# Editing a nanobody against the PID domain of LDL receptor adapter protein 1

The target is the PID domain of human low density lipoprotein receptor adapter protein 1, which helps cells internalize the LDL receptor.

Target sequence: LLEGMLFSLKYLGMTLVEQPKGEELSAAAIKRIVATAKASGKKLQKVTLKVSPRGIILTDNLTNQLIENVSIYRISYCTADKMHDKVFAYIAQSQHNQSLECHAFLCTKRKMAQAVTLTVAQAFKVAFEFWQVSKEEKEKRDKASQEGGDVLGAR

The site combines a helix bearing F124, F128, W131 and K135, the neighboring segment from I72 to S76, and a loop carrying P20 and K21. The binder is a 121-residue nanobody.

Starting sequence: QVQLQESGGGLVQPGGSLRLSCAASGFTLEIYIMSWVRQAPGEGREWVSSISQIEDFTYYADSVKGRFTIARDNVKNTLYLLMDSLKSDDTAVYYCARDDPDPGGSDSEYWGQGTQVTVSS

Predicted structure:
């Protein structure tokens, strides 16, 4: 998990949402995304989703070109949809503004959608634990700096 | 402009209960890691409890597990710390904090002014 887990998925699209979380909100967003994708008639883009404690890295499967790098701390919700049970989605704050975006992906199986969802939750749990340890280590270094008289010795 | 205002502190007997509130303005509290941090006189800061923006993962310091509960009300944009079975060791100034761990790879934090909790007979 620390190095990241890779999933090969198809990108369904994005829609804006007004709230950062919610099963009903995400279901409605997913319904809109699926309808738009069907109306377009175009083949879905194949993508690789790398899930790690840093977040989600999205690359194009054919070109390996970076599509998006989503910090775990901008993600507020992820879900495997109950109605479209092969769909995984996440809600994240846009990097460019304060809008909230729901991004949806088509998985090959229901179990893959569930696995991606669990992996994102696990990745954030690890990131959250690192964050807590990082706070404690920073406080330890600050205390050691004061005690050691490093300021007095450094000239 | 980001503001955090704590309230609900006071003087309480050992074994008593308090509910601390942190009213947030200028941002949506639900999408950030939010924490309660306490500092007693002559001691360092202690992260007492935190709640994550994803799946509401919670953290509690060992010293408060089973006694304190972190919660938030997204409608009121308010963070809470429910404190039960208070002990004299819980005496401290309690701060609400918003953590921004990812902007440019540097952590930043916003802090409230704090609310005093005193547990004594």
């Amino acid at each position: 998990l620390l190095e990241g887990m890779l999933f090969s998925l198809k990108y369904l699209g994005m829609t804006l949402v007004e709230q950062p979380k919610g099963e009903e909100l995400s279901a409605a967003a997913i319904k809109r995304i699926v309808a738009t994708a069907k109306a377009s008639g175009k083949k879905l883009q194949k993508v690789t989703l790398k899930v790690s404690p840093r977040g989600i890295i999205l690359t194009d499967n054919l070109t390996n070109q970076l599509i998006e790098n989503v910090s775990i701390y901008r993600i507020s919700y992820c879900t495997a949809d109950k109605m479209h049970d092969k769909v995984f989605a996440y809600i994240a704050q846009s990097q460019h503004n304060q809008s909230l975006e729901c991004h949806a992906f088509l998985c090959t199986k229901r179990k893959m959608a569930q696995a991606v969802t669990l992996t994102v939750a696990q990745a954030f749990k690890v990131a959250f634990e690192f964050w807590q340890v990082s706070k404690e280590e920073k406080e330890k270094r600050d205390k050691a700096s004061q005690e050691g008289g490093d300021v007095l010795g450094a000239r | 402009q980001v503001q955090l205002q704590e309230s609900g502190g006071g003087l309480v007997q050992p074994g008593g209960s308090l509910r601390l509130s942190c009213a947030a303005s200028g941002f949506t509290l639900e999408i950030y890691i939010m924490s309660w941090v306490r500092q007693a006189p002559g001691e360092g800061r202690e992260w007492v409890s935190s709640i994550s923006q994803i799946e509401d993962f919670t953290y509690y310091a060992d010293s408060v597990k089973g006694r304190f509960t972190i919660a938030r009300d997204n409608v009121k944009n308010t963070l809470y710390l429910l404190m039960d079975s208070l002990k004299s060791d819980d005496t401290a100034v309690y701060y609400c904090a918003r953590d921004d761990p990812d902007p440019g790879g540097s952590d930043s934090e916003y802090w409230g002014q704090g609310t005093q909790v005193t547990v004594s007979s």

Numbering is sequential along each chain and follows no antibody convention. All structures and binding effects described here are computed, not measured. Each trial edits the incumbent, the best design so far, and is judged against it.

## Trial 1: P101I/D107W

In the binder's CDR3, P101 rests against target Y73, while D107 has no lasting contact. The P101I/D107W variant's predicted grip on the target is far looser than before. No reliable pose emerges to explain the loss, and the starting design remains the incumbent.

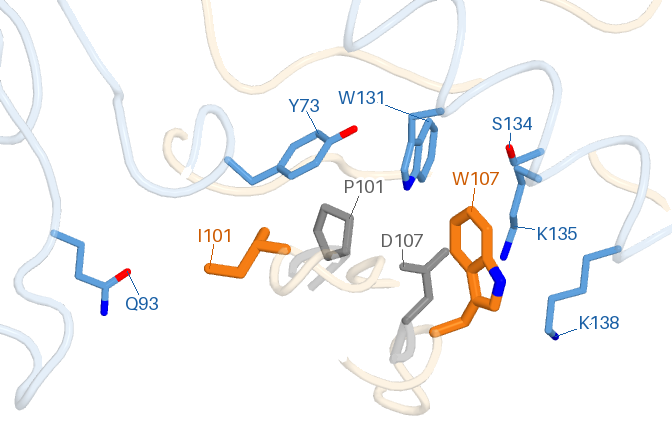
P101I/D107W with target Y73, W131 and K135, showing old side chains in gray, new ones in orange and target residues in blue. In every panel, a dashed line is a polar contact in that particular model; only those that persist from model to model count as bonds in the text.

## Trial 2: S52T/D99E

S52 in CDR2 touches target F124 and F128; D99 in CDR3 touches target W131 and forms a salt bridge with K135. Introduce S52T/D99E and the result is a predicted improvement in binding, so both edits are carried forward.

The pose shifts, keeping these aromatic contacts but losing the salt bridge. Threonine's extra methyl group may fit the phenylalanines better, or glutamate's length may suit the new pose; neither edit can be credited alone.

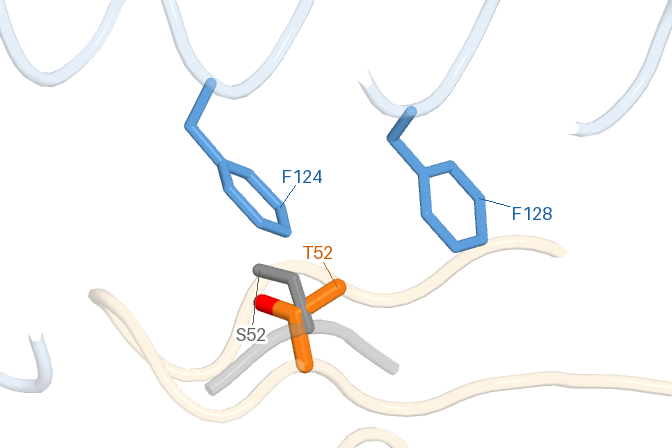
S52T with target F124 and F128.

## Trial 3: Y59W/D107Y

Y59 in CDR2 lies against target F128, and binder D107 still lacks a steady partner. If Y59W/D107Y is introduced, binding is expected to weaken sharply. The variant has no dependable pose, so neither enlarged side chain can be singled out, and both are discarded.

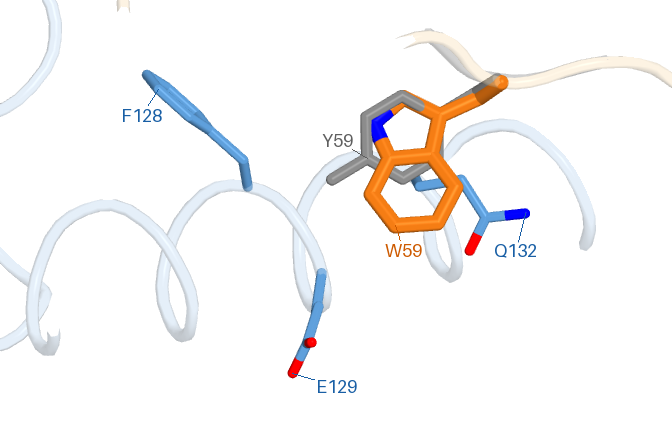
Y59W with target F128, E129 and Q132, the old binder laid onto the new pose.

## Trial 4: I31S/I54Y

I31 in CDR1 contacts target P20, and I54 in CDR2 contacts target S76 and F124. The I31S/I54Y variant's modelled grip is about as tight as before, and the incumbent stands.

In a shifted pose, the tyrosine spreads across target I75 to C78, V120, A121 and F124, while the serine only grazes P20, Q93 and L100. A gain at one position may offset a loss at the other.

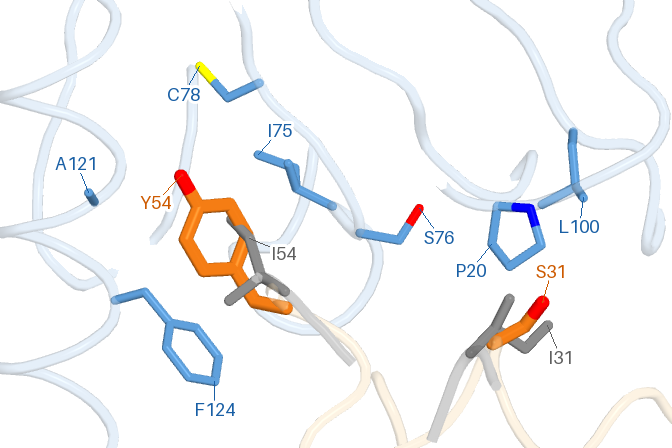
I31S/I54Y with target P20, I75, S76, C78, A121 and F124.

## Trial 5: E30K/I31M

In CDR1, E30 and I31 both touch target P20, and the glutamate forms a salt bridge with target K21. Introduce E30K/I31M and predicted binding declines steeply, so the pair is dropped. No convincing pose is found. Lysine facing target K21 would replace attraction with repulsion, a plausible cause, although methionine may contribute.

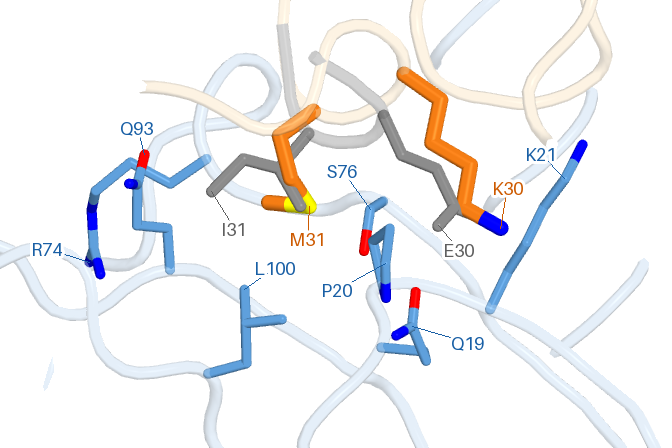
E30K/I31M with target Q19, P20 and K21.

## Trial 6: F57Y

F57 in CDR2 sits against target F124 and K125. If F57Y is introduced, computed binding weakens greatly, and phenylalanine stays.

The tyrosine instead contacts target C78 and A121 and hydrogen bonds to the backbone of T117. The pose shifts, separating binder I31 from target P20 and binder T52 from target F128. Satisfying the added hydroxyl appears to cost packing elsewhere.

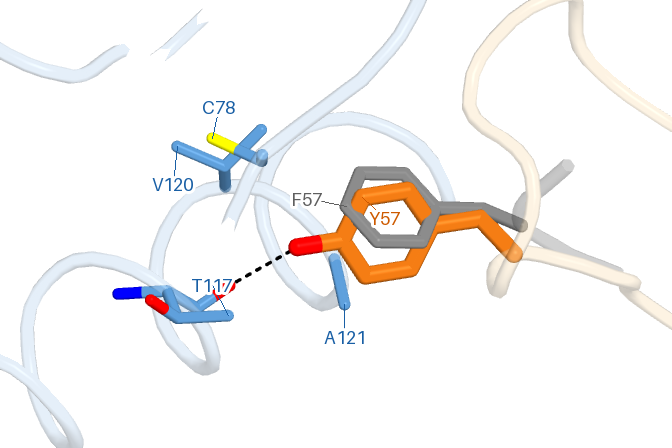
F57Y with target C78, T117, V120 and A121, the old binder laid onto the new pose.

## Trial 7: P101Y

The incumbent's P101 lies against target Y73 and W131. The P101Y variant's predicted grip is much looser, and the edit is set aside. Tyrosine may be too bulky beside these rings, though there is no trustworthy pose to confirm it.

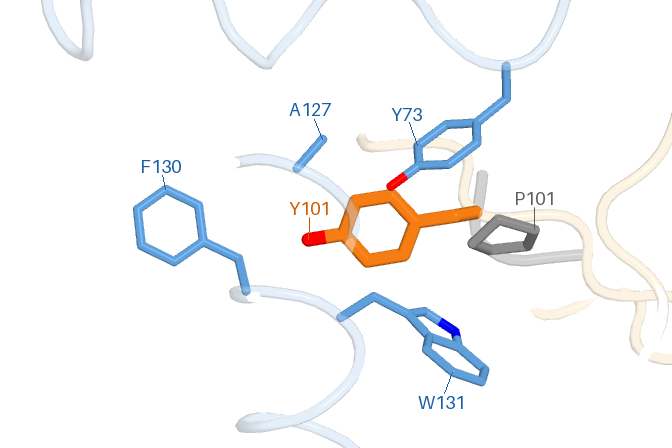
P101Y with target Y73, A127, F130 and W131.

## Trial 8: E30I/S50Y

Binder E30 touches target P20 and pairs with K21, while S50 in CDR2 meets target F128. Introduce E30I/S50Y and what follows is a large decline in predicted binding; neither edit is kept. The binder cannot be placed reliably. Losing the charge pair and crowding target F128 are both possible causes.

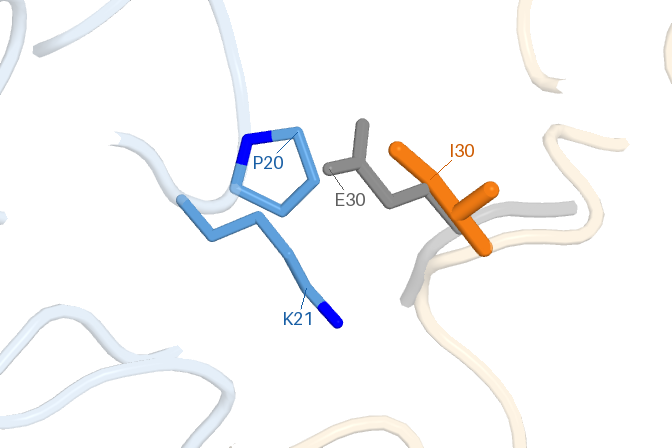
E30I with target P20 and K21.

## Trial 9: P101I/D107W

The edits of trial 1 return, now in a binder carrying S52T/D99E. Beforehand, binder P101 contacts target Y73 and W131, and binder D107 has no stable partner. If P101I/D107W is introduced here, binding is predicted to improve, and the variant becomes the incumbent.

Isoleucine keeps the aromatic contacts, while tryptophan lies along target W131, S134, K135 and K138, probably covering the lysines' hydrocarbon stems. Binder E109 also regains a salt bridge with target K135. The contrast with trial 1 shows that the effect of an edit can depend on the surrounding sequence.

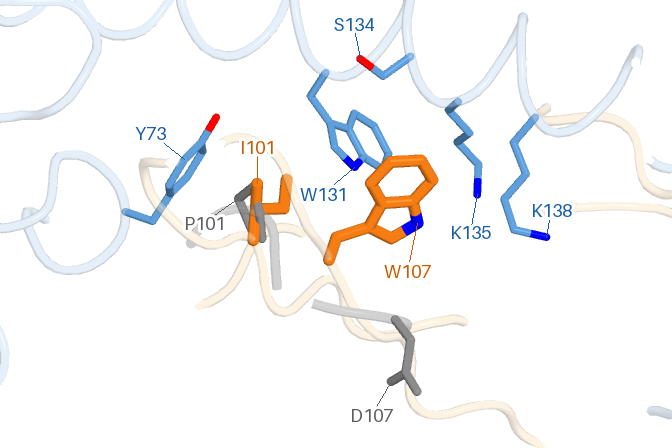
P101I/D107W with target Y73, W131, S134, K135 and K138, the old binder laid onto the new pose.

## Trial 10: G104D

G104 in CDR3 only brushes target R54. The G104D variant's computed grip is tighter than before, and the edit is carried forward.

The aspartate makes no persistent contact, so contacts do not explain the gain. Longer-range attraction to target R54 or reduced loop flexibility might contribute.

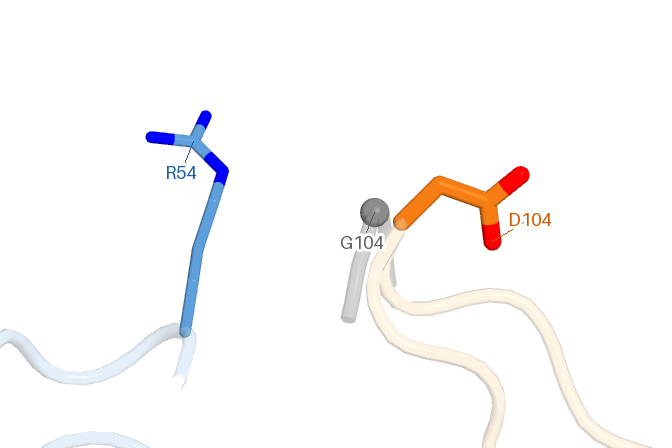
G104D with target R54.

## Trial 11: F57T

Binder F57 still leans on target F124 and K125. Introduce F57T and there is essentially no shift in predicted binding, so the incumbent is retained.

Threonine has no steady hold on the target, while framework W47 gains contact with target Q132. The ring thus seems dispensable here, suggesting that the F57Y penalty comes from what tyrosine adds.

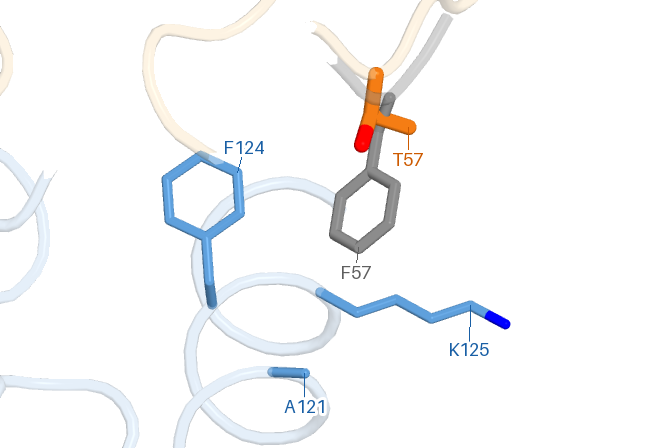
F57T with target A121, F124 and K125.

## Trial 12: I101P

Binder I101 touches target Y73 and W131. If I101P restores the original proline, binding is expected to weaken markedly, so isoleucine stays.

Proline reaches only target Y73, and binder W107 leaves target S134 and K135 while picking up Y73. This single reversion shows that isoleucine matters in this background, perhaps by positioning the tryptophan along the helix.

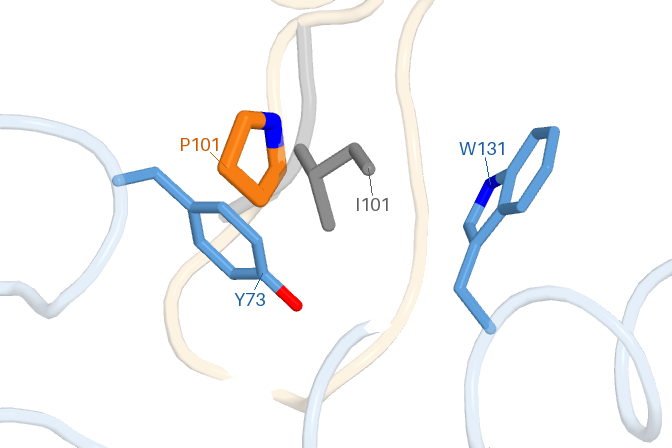
I101P with target Y73 and W131.

## Trial 13: I101P/W107D

This pair reverts both binder I101, which contacts target Y73 and W131, and binder W107, which covers target W131, S134, K135 and K138. The I101P/W107D variant's modelled grip is far looser, and the incumbent holds.

Proline keeps the aromatic contacts in a shifted pose, but aspartate finds no lasting partner. Lost helix coverage probably hurts, although proline alone is already costly and the tryptophan's share remains unresolved.

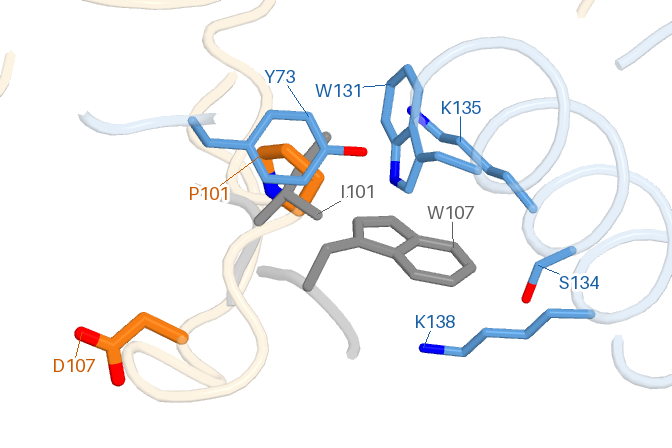
I101P/W107D with target Y73, W131, S134, K135 and K138.

## Trial 14: S50Y/I54Y

In CDR2, S50 meets target F128, and I54 meets target S76 and F124. Introduce S50Y/I54Y and computed binding falls substantially, so both edits are discarded.

Binder Y54 spreads much as in trial 4. Binder Y50 contacts target W131, which binder I101 no longer reaches, and binder Y59 loses target F128. Since I54Y appears in a neutral variant and S50Y only in much weaker ones, bulk at position 50 is the likelier cause.

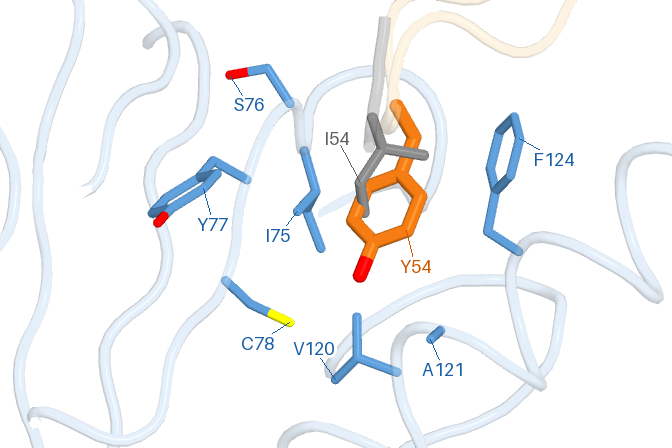
I54Y with target I75, S76, Y77, C78, A121 and F124.

## Trial 15: Q53I/I101Y

Q53 in CDR2 hydrogen bonds to the backbone of target I72, Y73 and I75, touches Y73 and F124, and bonds through its own backbone to K21. Binder I101 adjoins target Y73 and W131. If Q53I/I101Y is introduced, predicted binding weakens severely, and the pair is dropped.

No credible pose results. Isoleucine cannot make side-chain hydrogen bonds, and tyrosine at binder position 101 also fares poorly in trial 7, so either edit could be responsible.

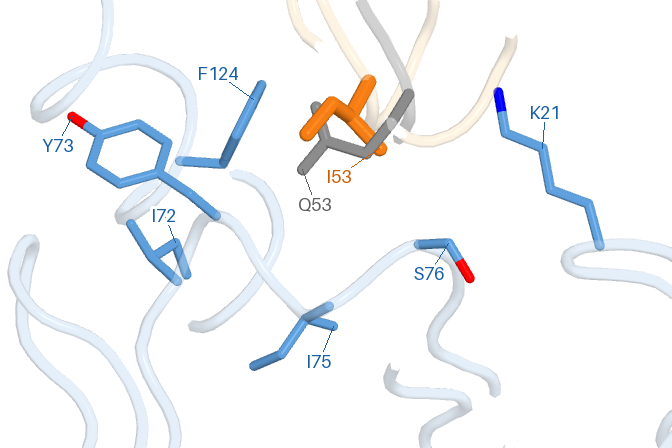
Q53I with target K21, I72, Y73, I75 and F124.

## Trial 16: Q53R/F57E

Binder Q53 bonds to the target backbone, while binder F57 rests on target F124 and K125. The Q53R/F57E variant's predicted grip is much looser, leaving the incumbent in place. Its pose is uncertain. Arginine may be too long for glutamine's niche, and glutamate may be poorly suited to the nonpolar face of target F124.

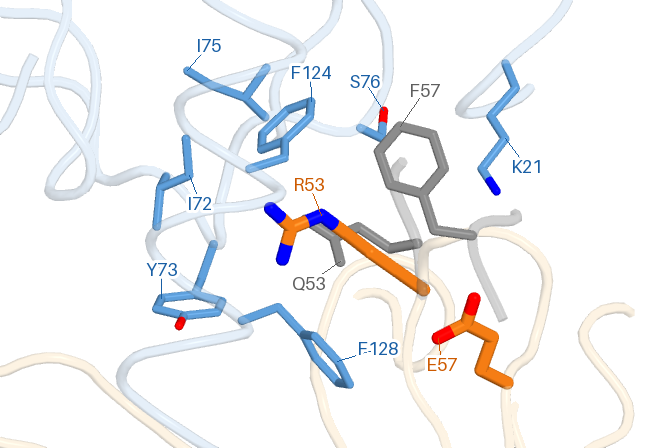
Q53R/F57E with target K21, I72, Y73, I75, F124 and F128.

## Trial 17: Q53W/I101P

Binder Q53 and I101 both touch target Y73, the former beside F124 and the latter beside W131. Introduce Q53W/I101P and the modelled result is a large decline in binding; neither edit is kept.

Tryptophan retains hydrogen bonds to target K21 and I75 but not to I72 or Y73. The pose shifts, and binder D56 loses its salt bridge with target K21. These losses may matter, but the proline alone could account for the outcome.

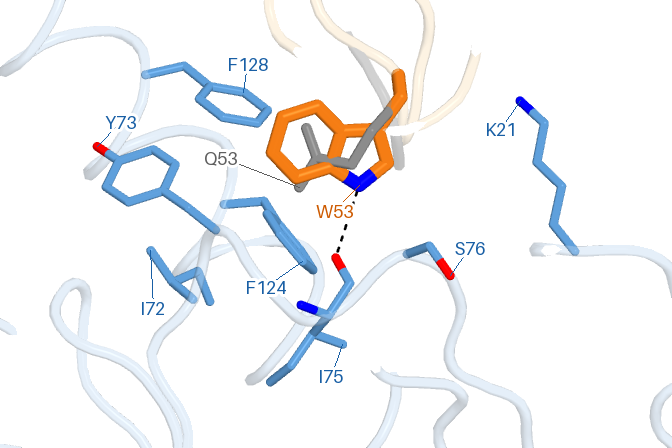
Q53W with target K21, I72, Y73, I75, F124 and F128.

## Trial 18: I33R

I33 in CDR1 nestles among target Y73, F124 and F128. If I33R is introduced, binding is predicted to weaken drastically, so isoleucine remains. No well-defined pose is obtained, but burying a long, charged side chain in this hydrophobic cluster is a likely penalty.

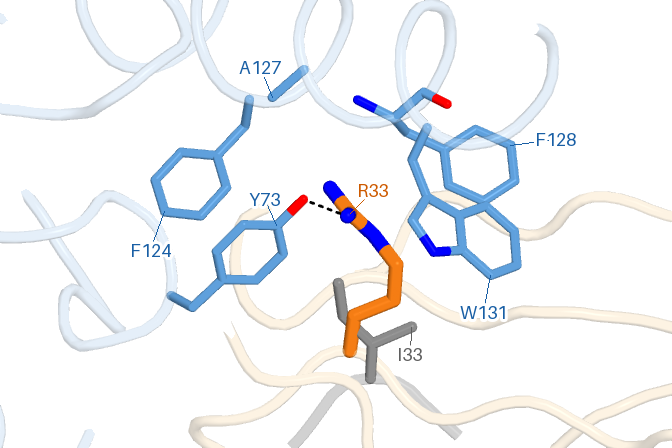
I33R with target Y73, F124, A127, F128 and W131.

## Trial 19: Q53V/I54Q

Binder Q53 supplies hydrogen bonds to the target backbone, and its neighbor I54 contacts target S76 and F124. The Q53V/I54Q variant's computed grip is far looser than before, and the edits are discarded.

Valine touches target S76, while the relocated glutamine bonds to the backbone of I72 and I75 but not Y73. Binder I33 and T52 both lose target F124. Moving the amide along by one residue seems to rescue some bonding at the expense of packing.

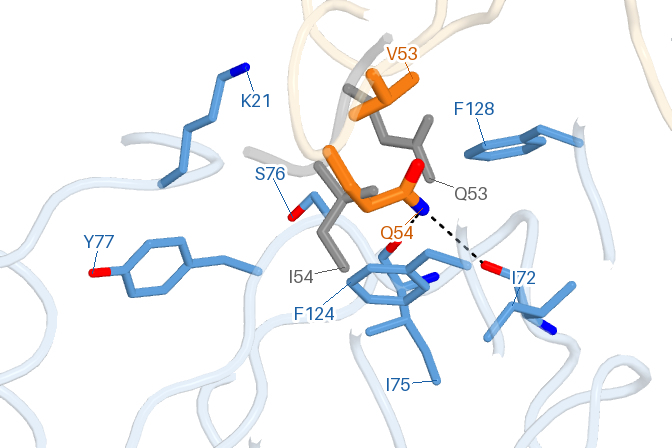
Q53V/I54Q with target K21, I72, I75, S76, F124 and F128.

## The final design: S52T/D99E/P101I/G104D/D107W

The best design is the incumbent from trial 10, which includes the edits of trials 2 and 9. It is predicted to bind far better than the starting nanobody, and its interface is modelled with confidence.

Final sequence: QVQLQESGGGLVQPGGSLRLSCAASGFTLEIYIMSWVRQAPGEGREWVSSITQIEDFTYYADSVKGRFTIARDNVKNTLYLLMDSLKSDDTAVYYCAREDIDPDGSWSEYWGQGTQVTVSS

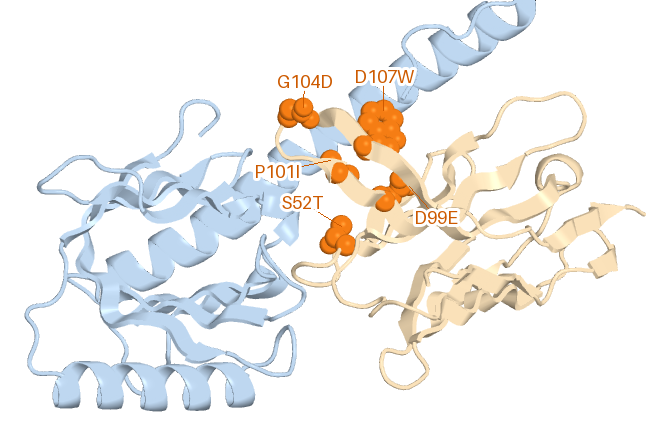
The final complex, with the target in pale blue, the binder in pale orange and side chains that differ from the start as orange spheres.

## What this target wants from a binder

The predictions favor compact side chains against the target's aromatic cluster of Y73, F124, F128 and W131: isoleucine at binder positions 33 and 101, serine at 50 and threonine at 52. They also favor glutamine at 53, whose amide bonds to the target backbone, although every replacement comes with a second edit.

Around this core, the favored design sets acidic residues beside lysines, with binder E30 and D56 near target K21 and binder E99 and E109 both paired with target K135 in the final model. Binder W107, together with I101, extends the interface along the helix, and aspartate at 104 helps without a steady contact.

Binder positions 54 and 57 tolerate some change, but extra contacts there bring no predicted gain. The predictions disfavor arginine at 33, tyrosine at 57, and tyrosine or, in the final background, proline at 101. Less directly, they argue against bulk at 50 and against losing the acid at 30.